# Shaping a nanobody against a Chryseobacterium DUF1801 protein

The starting design was a 112-residue nanobody modelled against a DUF1801 domain-containing protein from an unclassified Chryseobacterium. All structures and effects on binding described here came from computation, with an interface score standing in for experiment.

Target sequence: MEQYNPFVDEYIEKSQEFAQPILAHIREVVHEVCPEIEEAIKWKFPTFMYKGKILCSMVSFKAYCSMGFWLHDDMKTIKNLETDVEKTNMFSLGKITKLEDLPSKPLLKKIILEAVELTEMGVKLKKASPSKVEIEVPDYFQKV

Starting nanobody: EVQLVESGGGLVQAGGSLRLSCVASGITLKNNLNAWYRQPPGNERDWVATILGDETFYADSVKGRFTVSRDNAKNTLYLQMNSLEPEDTATYYCWDARGEIWGQGTLVTVSS

In silico complex, binder last:
Amino acid sequence: MEQYNPFVDEYIEKSQEFAQPILAHIREVVHEVCPEIEEAIKWKFPTFMYKGKILCSMVSFKAYCSMGFWLHDDMKTIKNLETDVEKTNMFSLGKITKLEDLPSKPLLKKIILEAVELTEMGVKLKKASPSKVEIEVPDYFQKV
Amino acid sequence: EVQLVESGGGLVQAGGSLRLSCVASGITLKNNLNAWYRQPPGNERDWVATILGDETFYADSVKGRFTVSRDNAKNTLYLQMNSLEPEDTATYYCWDARGEIWGQGTLVTVSS
Repeated sequence: MEQYNPFVDEYIEKSQEFAQPILAHIREVVHEVCPEIEEAIKWKFPTFMYKGKILCSMVSFKAYCSMGFWLHDDMKTIKNLETDVEKTNMFSLGKITKLEDLPSKPLLKKIILEAVELTEMGVKLKKASPSKVEIEVPDYFQKV
Repeated sequence: EVQLVESGGGLVQAGGSLRLSCVASGITLKNNLNAWYRQPPGNERDWVATILGDETFYADSVKGRFTVSRDNAKNTLYLQMNSLEPEDTATYYCWDARGEIWGQGTLVTVSS
């Protein structure tokens, strides 16, 4: 996996015009906080990998973007952001239609940093097995 | 105990339809990324479809023919398979991202 994956470039370029600056900003901040981050495409959307594990993902839909954190249940910074919108583990920051819908850059960095620290501590108890054997969930590989 | 149980597989002729179900216990599907995978005989397990919130994603080979859905009240994931082809023959598995857990699989055989 590369730190900057050309398929993520293509994903952003092919997204709706409103989404392009949002996705680019998310990507920039993730790399600022986590210089070792690697990029993949999983389930047809960009996924940010750290130490062989999914840290977070970003997705663009027709009318909004979403950013999700794999460890969202253990993340205090995300719990404090939640208001009255129902959430999933992979849909952590609500619907984002403009840059201002994201947390401020300092807060977004704090959120990403918490995810990095939790990943390093290995708080997921189900990950006791060797990582290669445990990671049998196939990526949706780019065929090109 | 977290468990995913698939059902609804069987033998069907090409062009037919089947609806697969995956009932979850010990974990709530609503807050997770849920997916269907399939393993054709003698082959690797391939991604089929994913539901995340209200949004769905499909492998190119099934787009337009398969529909993934979730009933949060029943804690059940569905795969509606239409216009089935012999190449869709596989064991179908549901998967849940939070539990990182697979079901036991349900066999779908599509005859010509």

Numbering runs sequentially along each chain, without an antibody numbering scheme. The nanobody gathered around the target's loop residue W43, packing against it with L33, W47, T50 and W95 and hydrogen-bonding to it with Y37. Next door, target K44 engaged the nanobody's D60 and Y58 backbone. In CDR2, L52, E55 and F57 covered target F45, V59, F61 and M90. In CDR3, W95 and A97 met target W70, and R98 formed a salt bridge with target D73.

Each design was compared with the template, the best sequence up to that point, and its mutations were kept only if it proved superior.

## 1. E55→W + R98→W

This pair was predicted to be very harmful, and no reliable pose emerged. E55 had rested on target F61, while R98 had paired with target D73. Tryptophan offers a broad surface but no charge, so losing the salt bridge was one plausible cause.

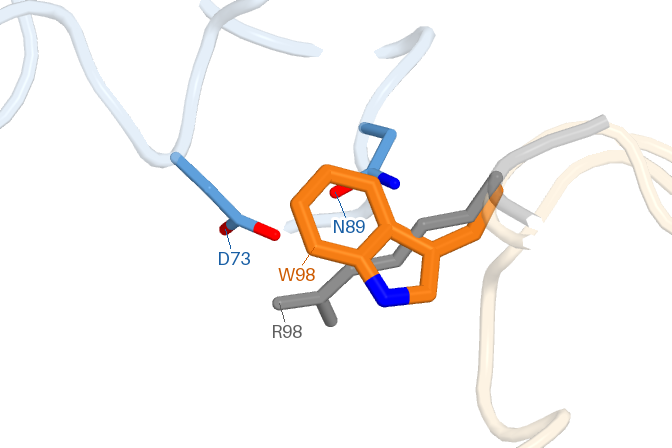
R98→W laid onto the template's pose near target D73 and N89, with the old side chain gray, the new one orange and target residues blue. In every panel, a dashed line is a polar contact in that particular model; the text counts only contacts that most of the models share.

## 2. L33→G + F57→M

The design was inferior by the score and could not be placed with confidence. L33 in CDR1 had packed against target W43 and M90, and F57 against target F45, V59 and F61. Removing one side chain and making the other more flexible probably weakened both nonpolar contacts.

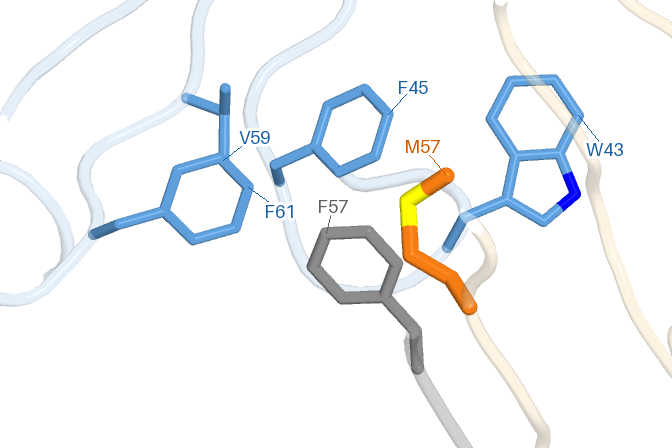
F57→M with target W43, F45, V59 and F61.

## 3. T50→R + Y58→F

Together these CDR2 mutations were predicted to be severely harmful, leaving the pose uncertain. Y58 had bonded to target K44 through its backbone, which phenylalanine shares. Suspicion therefore fell more on the arginine, a long cation replacing a small residue against target W43, beside the positive K44.

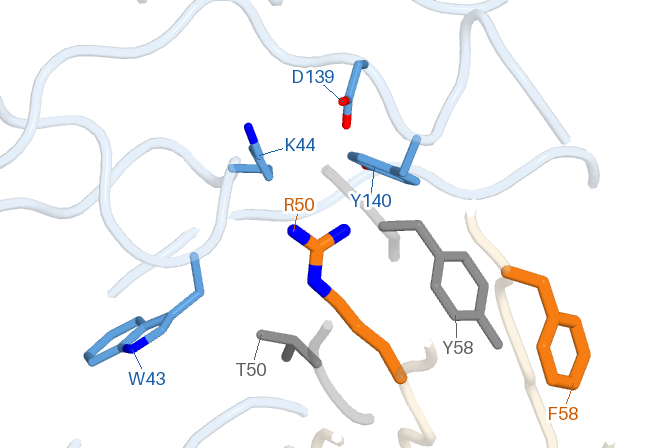
T50→R + Y58→F with target W43, K44, D139 and Y140.

## 4. T50→F + Y58→E

By the score, this design was inferior. F50 reached target W43 and F45, but the nanobody shifted and E58 found no stable partner. Although N31 gained a backbone hydrogen bond to target T88, the D60 salt bridge was lost, along with packing of L33 on target M90 and W47 on target W43. The larger ring may have displaced its neighbours.

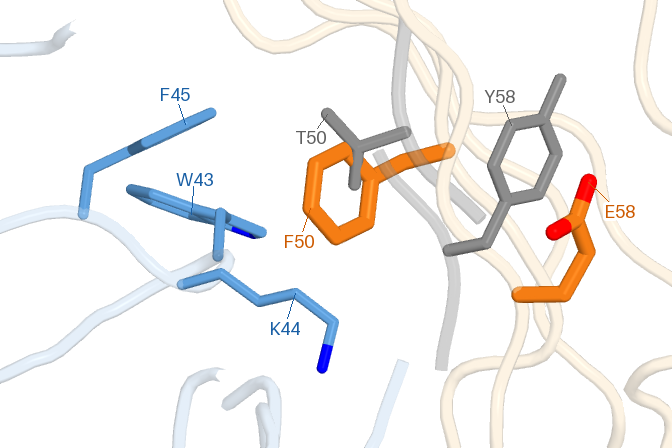
T50→F + Y58→E with target W43, K44 and F45.

## 5. L33→M + A97→G

This combination was predicted to be helpful and became the template. In an adjusted pose, M33 kept leucine's contacts with target W43 and M90 and added W70. Position 97, previously packed against that tryptophan, now only grazed it. Flexible methionine may have fitted better between the target's rings, with glycine making room.

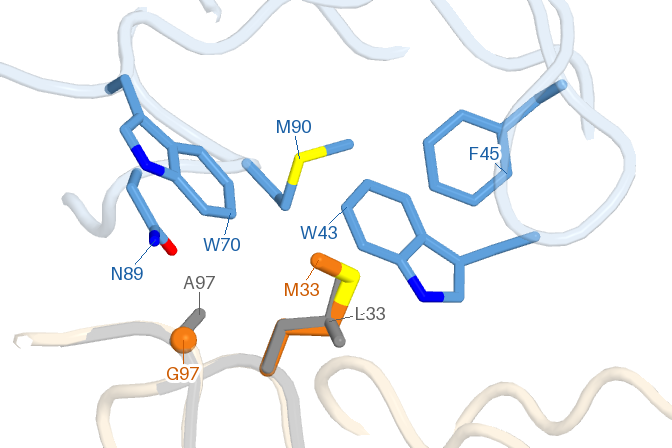
L33→M + A97→G with target W43, F45, W70, N89 and M90, the old binder laid onto the new pose.

## 6. F57→A + G97→A

The result was far inferior by the score, with no dependable pose. Alanine removed the ring that had covered target F45, V59 and F61. The methyl group restored at 97 may also have been unwelcome near target W70, now that M33 packed there.

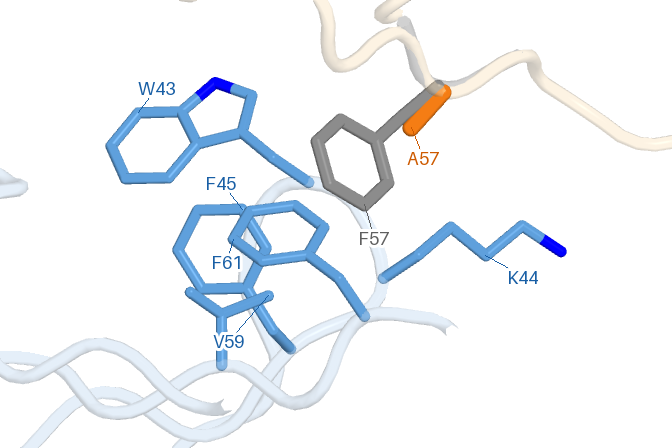
F57→A laid onto the template's pose, with target W43, K44, F45, V59 and F61.

## 7. F57→Q + G97→A

These mutations were predicted to be harmful. The pose moved, and polar Q57 merely brushed target W43 and K44, abandoning phenylalanine's hydrophobic patch. A97 made only faint contact with target W70 and N89, apparently offering little in return.

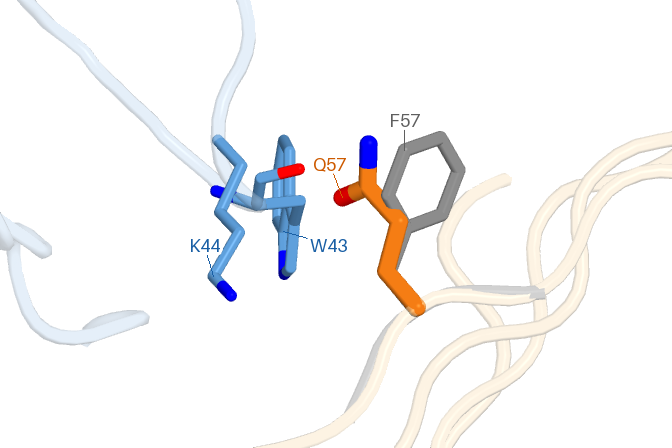
F57→Q with target W43 and K44, the old binder laid onto the new pose.

## 8. L52→P + F57→Q

The score rated this design inferior. In the shifted complex, P52 kept leucine's contact with target M90 and gained F61, but lost F45 and F91. Q57 again contributed little. Y58 regained its backbone bond to target K44, though framework K63 came close to that like charge. Thinner hydrophobic coverage was a likely cost.

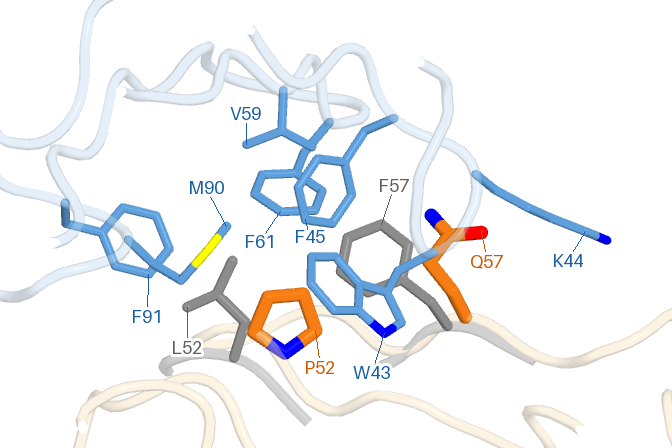
L52→P + F57→Q with target W43, K44, F45, V59, F61, M90 and F91.

## 9. M33→F + F57→A

A harmful effect was predicted for this pair. The nanobody moved, F33 retained target W43 and M90 but lost W70, and A57 held no lasting contact. A rigid ring seemed less adaptable than methionine at 33, although the loss at 57 could also have explained the result.

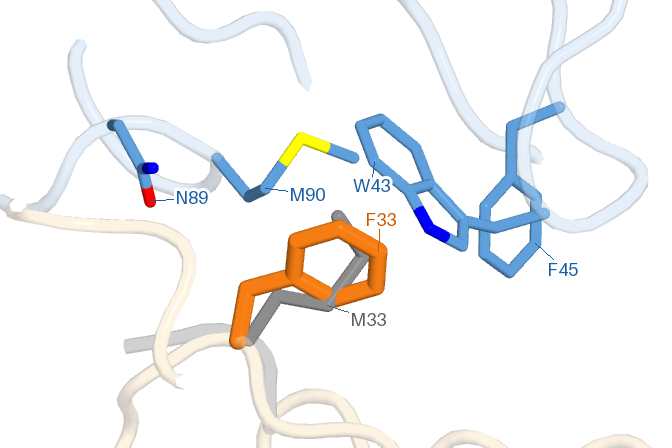
M33→F with target W43, F45, N89 and M90, the old binder laid onto the new pose.

## 10. F57→V + Y58→L

Superior by the score, this design became the template. V57 left phenylalanine's patch to pack on target K44, and L58 formed a backbone hydrogen bond to that lysine, which Y58 had lately only skimmed. In the new pose, E55 packed on and hydrogen-bonded to target Y64, and Y37 reached target P138. Position 57 thus needed no ring in this setting, perhaps because branched valine favors an extended backbone and let CDR2 settle differently.

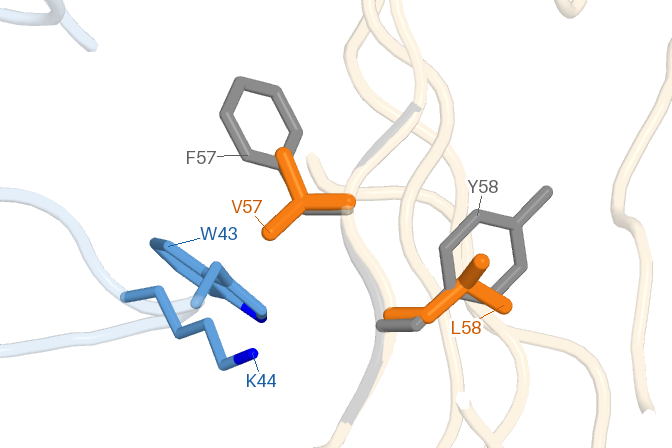
F57→V + Y58→L with target W43 and K44, the old binder laid onto the new pose.

## 11. K30→E + G99→L

The pair was predicted to be helpful and was carried forward. CDR1 gave up the K30 salt bridge to target E86, and E30 had no steady partner. In CDR3, L99 packed on target K126 and K127, whose hydrocarbon stems can accommodate leucine, where glycine had made no stable contact.

As the pose shifted, N31, N32 and M33 gained target N89, M90 and F91, respectively. These gains apparently outweighed the packing lost between Y37, T50 and L52 and target P138, W43 and F45.

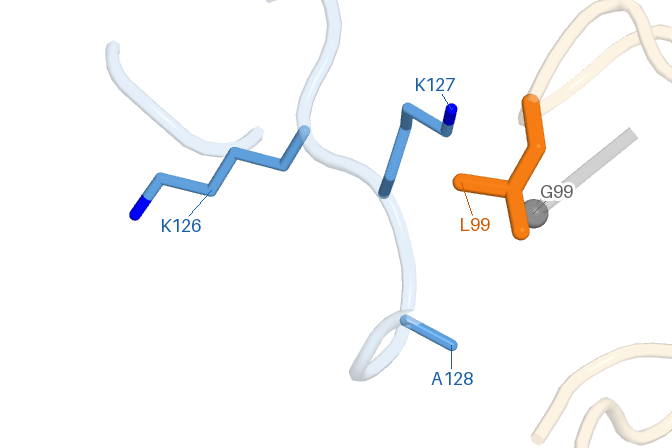
G99→L with target K126, K127 and A128.

## 12. E55→D + E100→D

Shortening both acids was predicted to be highly harmful, and the pose became unreliable. E55 had packed on target F61 and Y64, and E100 in CDR3 on target W70 and L125, each hydrogen-bonding to a ring as well. Aspartate preserves the charge, so reach and packing surface probably mattered at one or both sites.

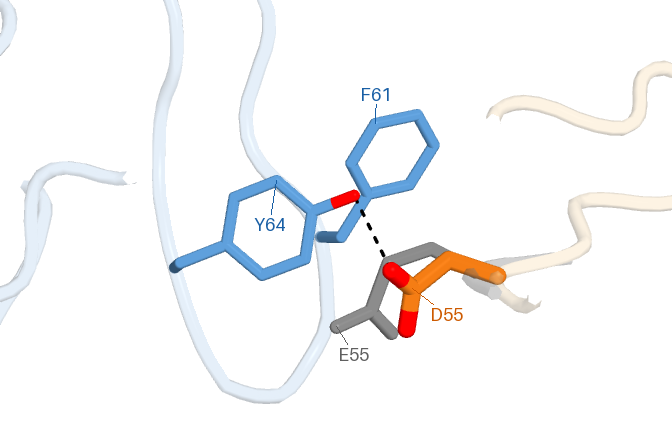
E55→D with target F61 and Y64.

## 13. N31→E + E55→K

This design was markedly inferior by the score and yielded no trustworthy pose. N31 had packed on target N89, in a stretch containing the acidic E86, where a negative charge may have been unwelcome. Lysine at 55 kept a long chain but could not accept a hydrogen bond from target Y64.

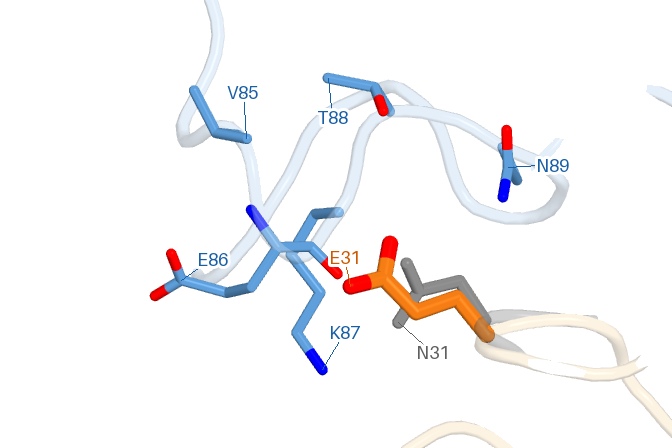
N31→E laid onto the template's pose, with target V85, E86, K87, T88 and N89.

## 14. E55→S + L58→G

The prediction was strongly harmful. Yet S55 still touched target F61 and hydrogen-bonded to Y64, and G58 kept the backbone bond to target K44. With the pose shifted, packing was lost from 55 to target Y64 and from L99 to target K127, while W102 gained target P138. These modest changes did not explain so large a decline, though glycine may have loosened CDR2.

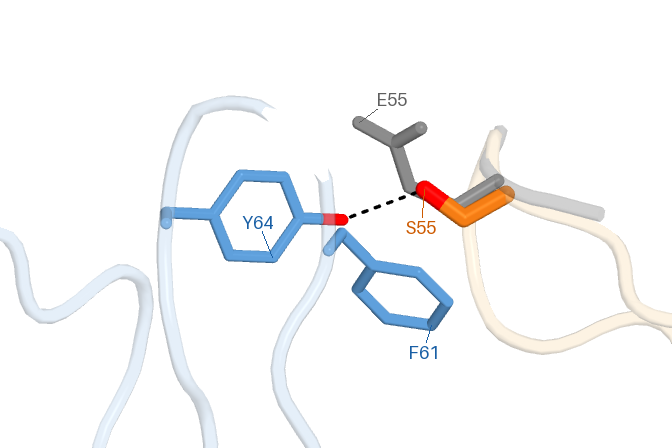
E55→S with target F61 and Y64.

## 15. N32→R + L58→E

This design was superior by the score and replaced the template. R32 packed on target N89, whereas N32 had met M90. The pose shifted, N31 took over target M90, and T28 gained a backbone hydrogen bond to target N89. E58 kept the backbone bond to target K44, and its charge may have offset the approach of framework K63 to that lysine.

The predicted gain came despite losing M33 packing on target M90 and the hydrogen bonds from E55 to target Y64 and from G97 to target W70. E58 had also appeared in the inferior design 4, which suggested that its context mattered.

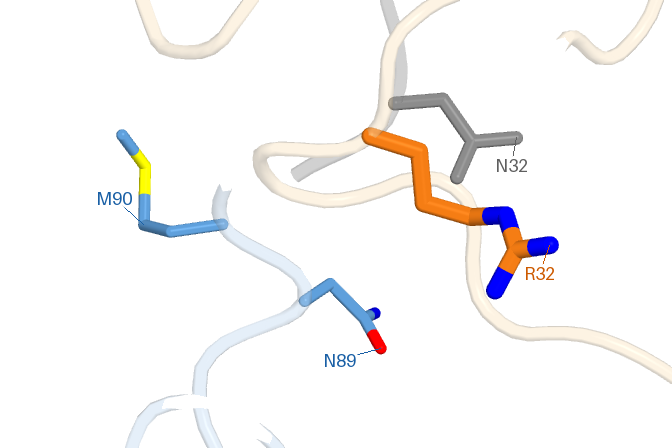
N32→R with target N89 and M90.

## 16. M33→W + R98→K

These mutations were predicted to be very harmful, with no convincing pose. M33 had nestled among target W43, F45, W70 and F91, probably too tight a space for tryptophan. R98 had packed on target H72 and bridged both D73 and E86. Lysine keeps the charge but lacks arginine's flat, many-donor head.

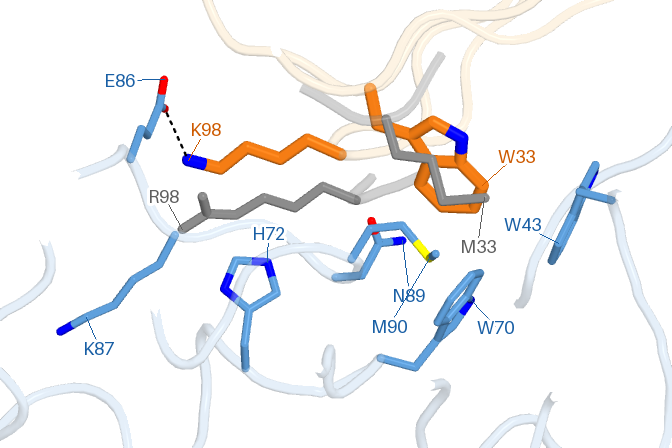
M33→W + R98→K with target W43, W70, H72, E86, K87, N89 and M90.

## 17. L52→A + R98→Y

By the score the design was greatly inferior, and its placement was uncertain. Alanine was probably too short to replace L52 against target F61 and F91. Neutral tyrosine could not reproduce the salt bridges from R98 to target D73 and E86.

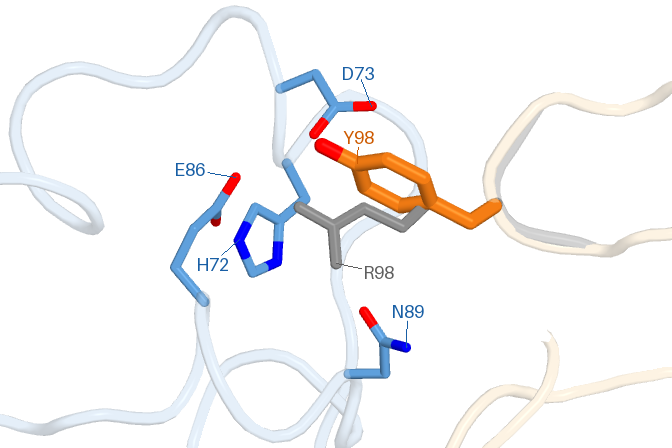
R98→Y laid onto the template's pose, with target H72, D73, E86 and N89.

## What the target favored

Design 15 was the best overall, far superior to the start by the score, with a confidently predicted interface. It carried K30→E, N32→R, L33→M, F57→V, Y58→E, A97→G and G99→L.

Final nanobody: EVQLVESGGGLVQAGGSLRLSCVASGITLENRMNAWYRQPPGNERDWVATILGDETVEADSVKGRFTVSRDNAKNTLYLQMNSLEPEDTATYYCWDGRLEIWGQGTLVTVSS

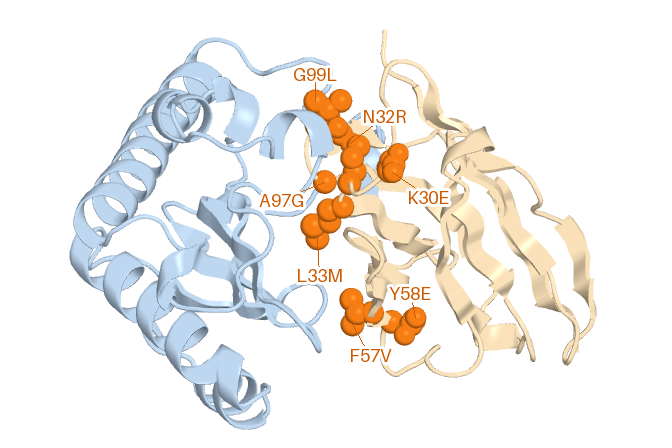
The final complex, with the target pale blue, the nanobody pale orange and side chains differing from the start as orange spheres.

Because mutations came in pairs, every preference at a single position remained an inference. The predictions favored a nonpolar centre: flexible M33 among target W43, F45, W70 and F91, with Y37, W47 and W95 surrounding that W43, and L52 against target F61 and F91. Around target K44 they favored compact V57, a backbone hydrogen bond from 58 and the D60 salt bridge.

At the edges, they favored long polar side chains that also pack: E55 on target F61 and Y64, E100 on target W70, and R98 against target H72, D73 and E86. CDR1 residues 28 and 30–32 held the target's T88–M90 stretch through backbone hydrogen bonds and packing. G97 and L99 each arrived in a superior design, although neither was a main contact in the final model.

The predictions argued against designs with glycine or an aromatic at 33, bulk at 50, a smaller residue at 52, an acid at 31, or alanine, glutamine or methionine at 57. Every design that replaced E55 or R98 was far inferior by the score, even when the charge was preserved.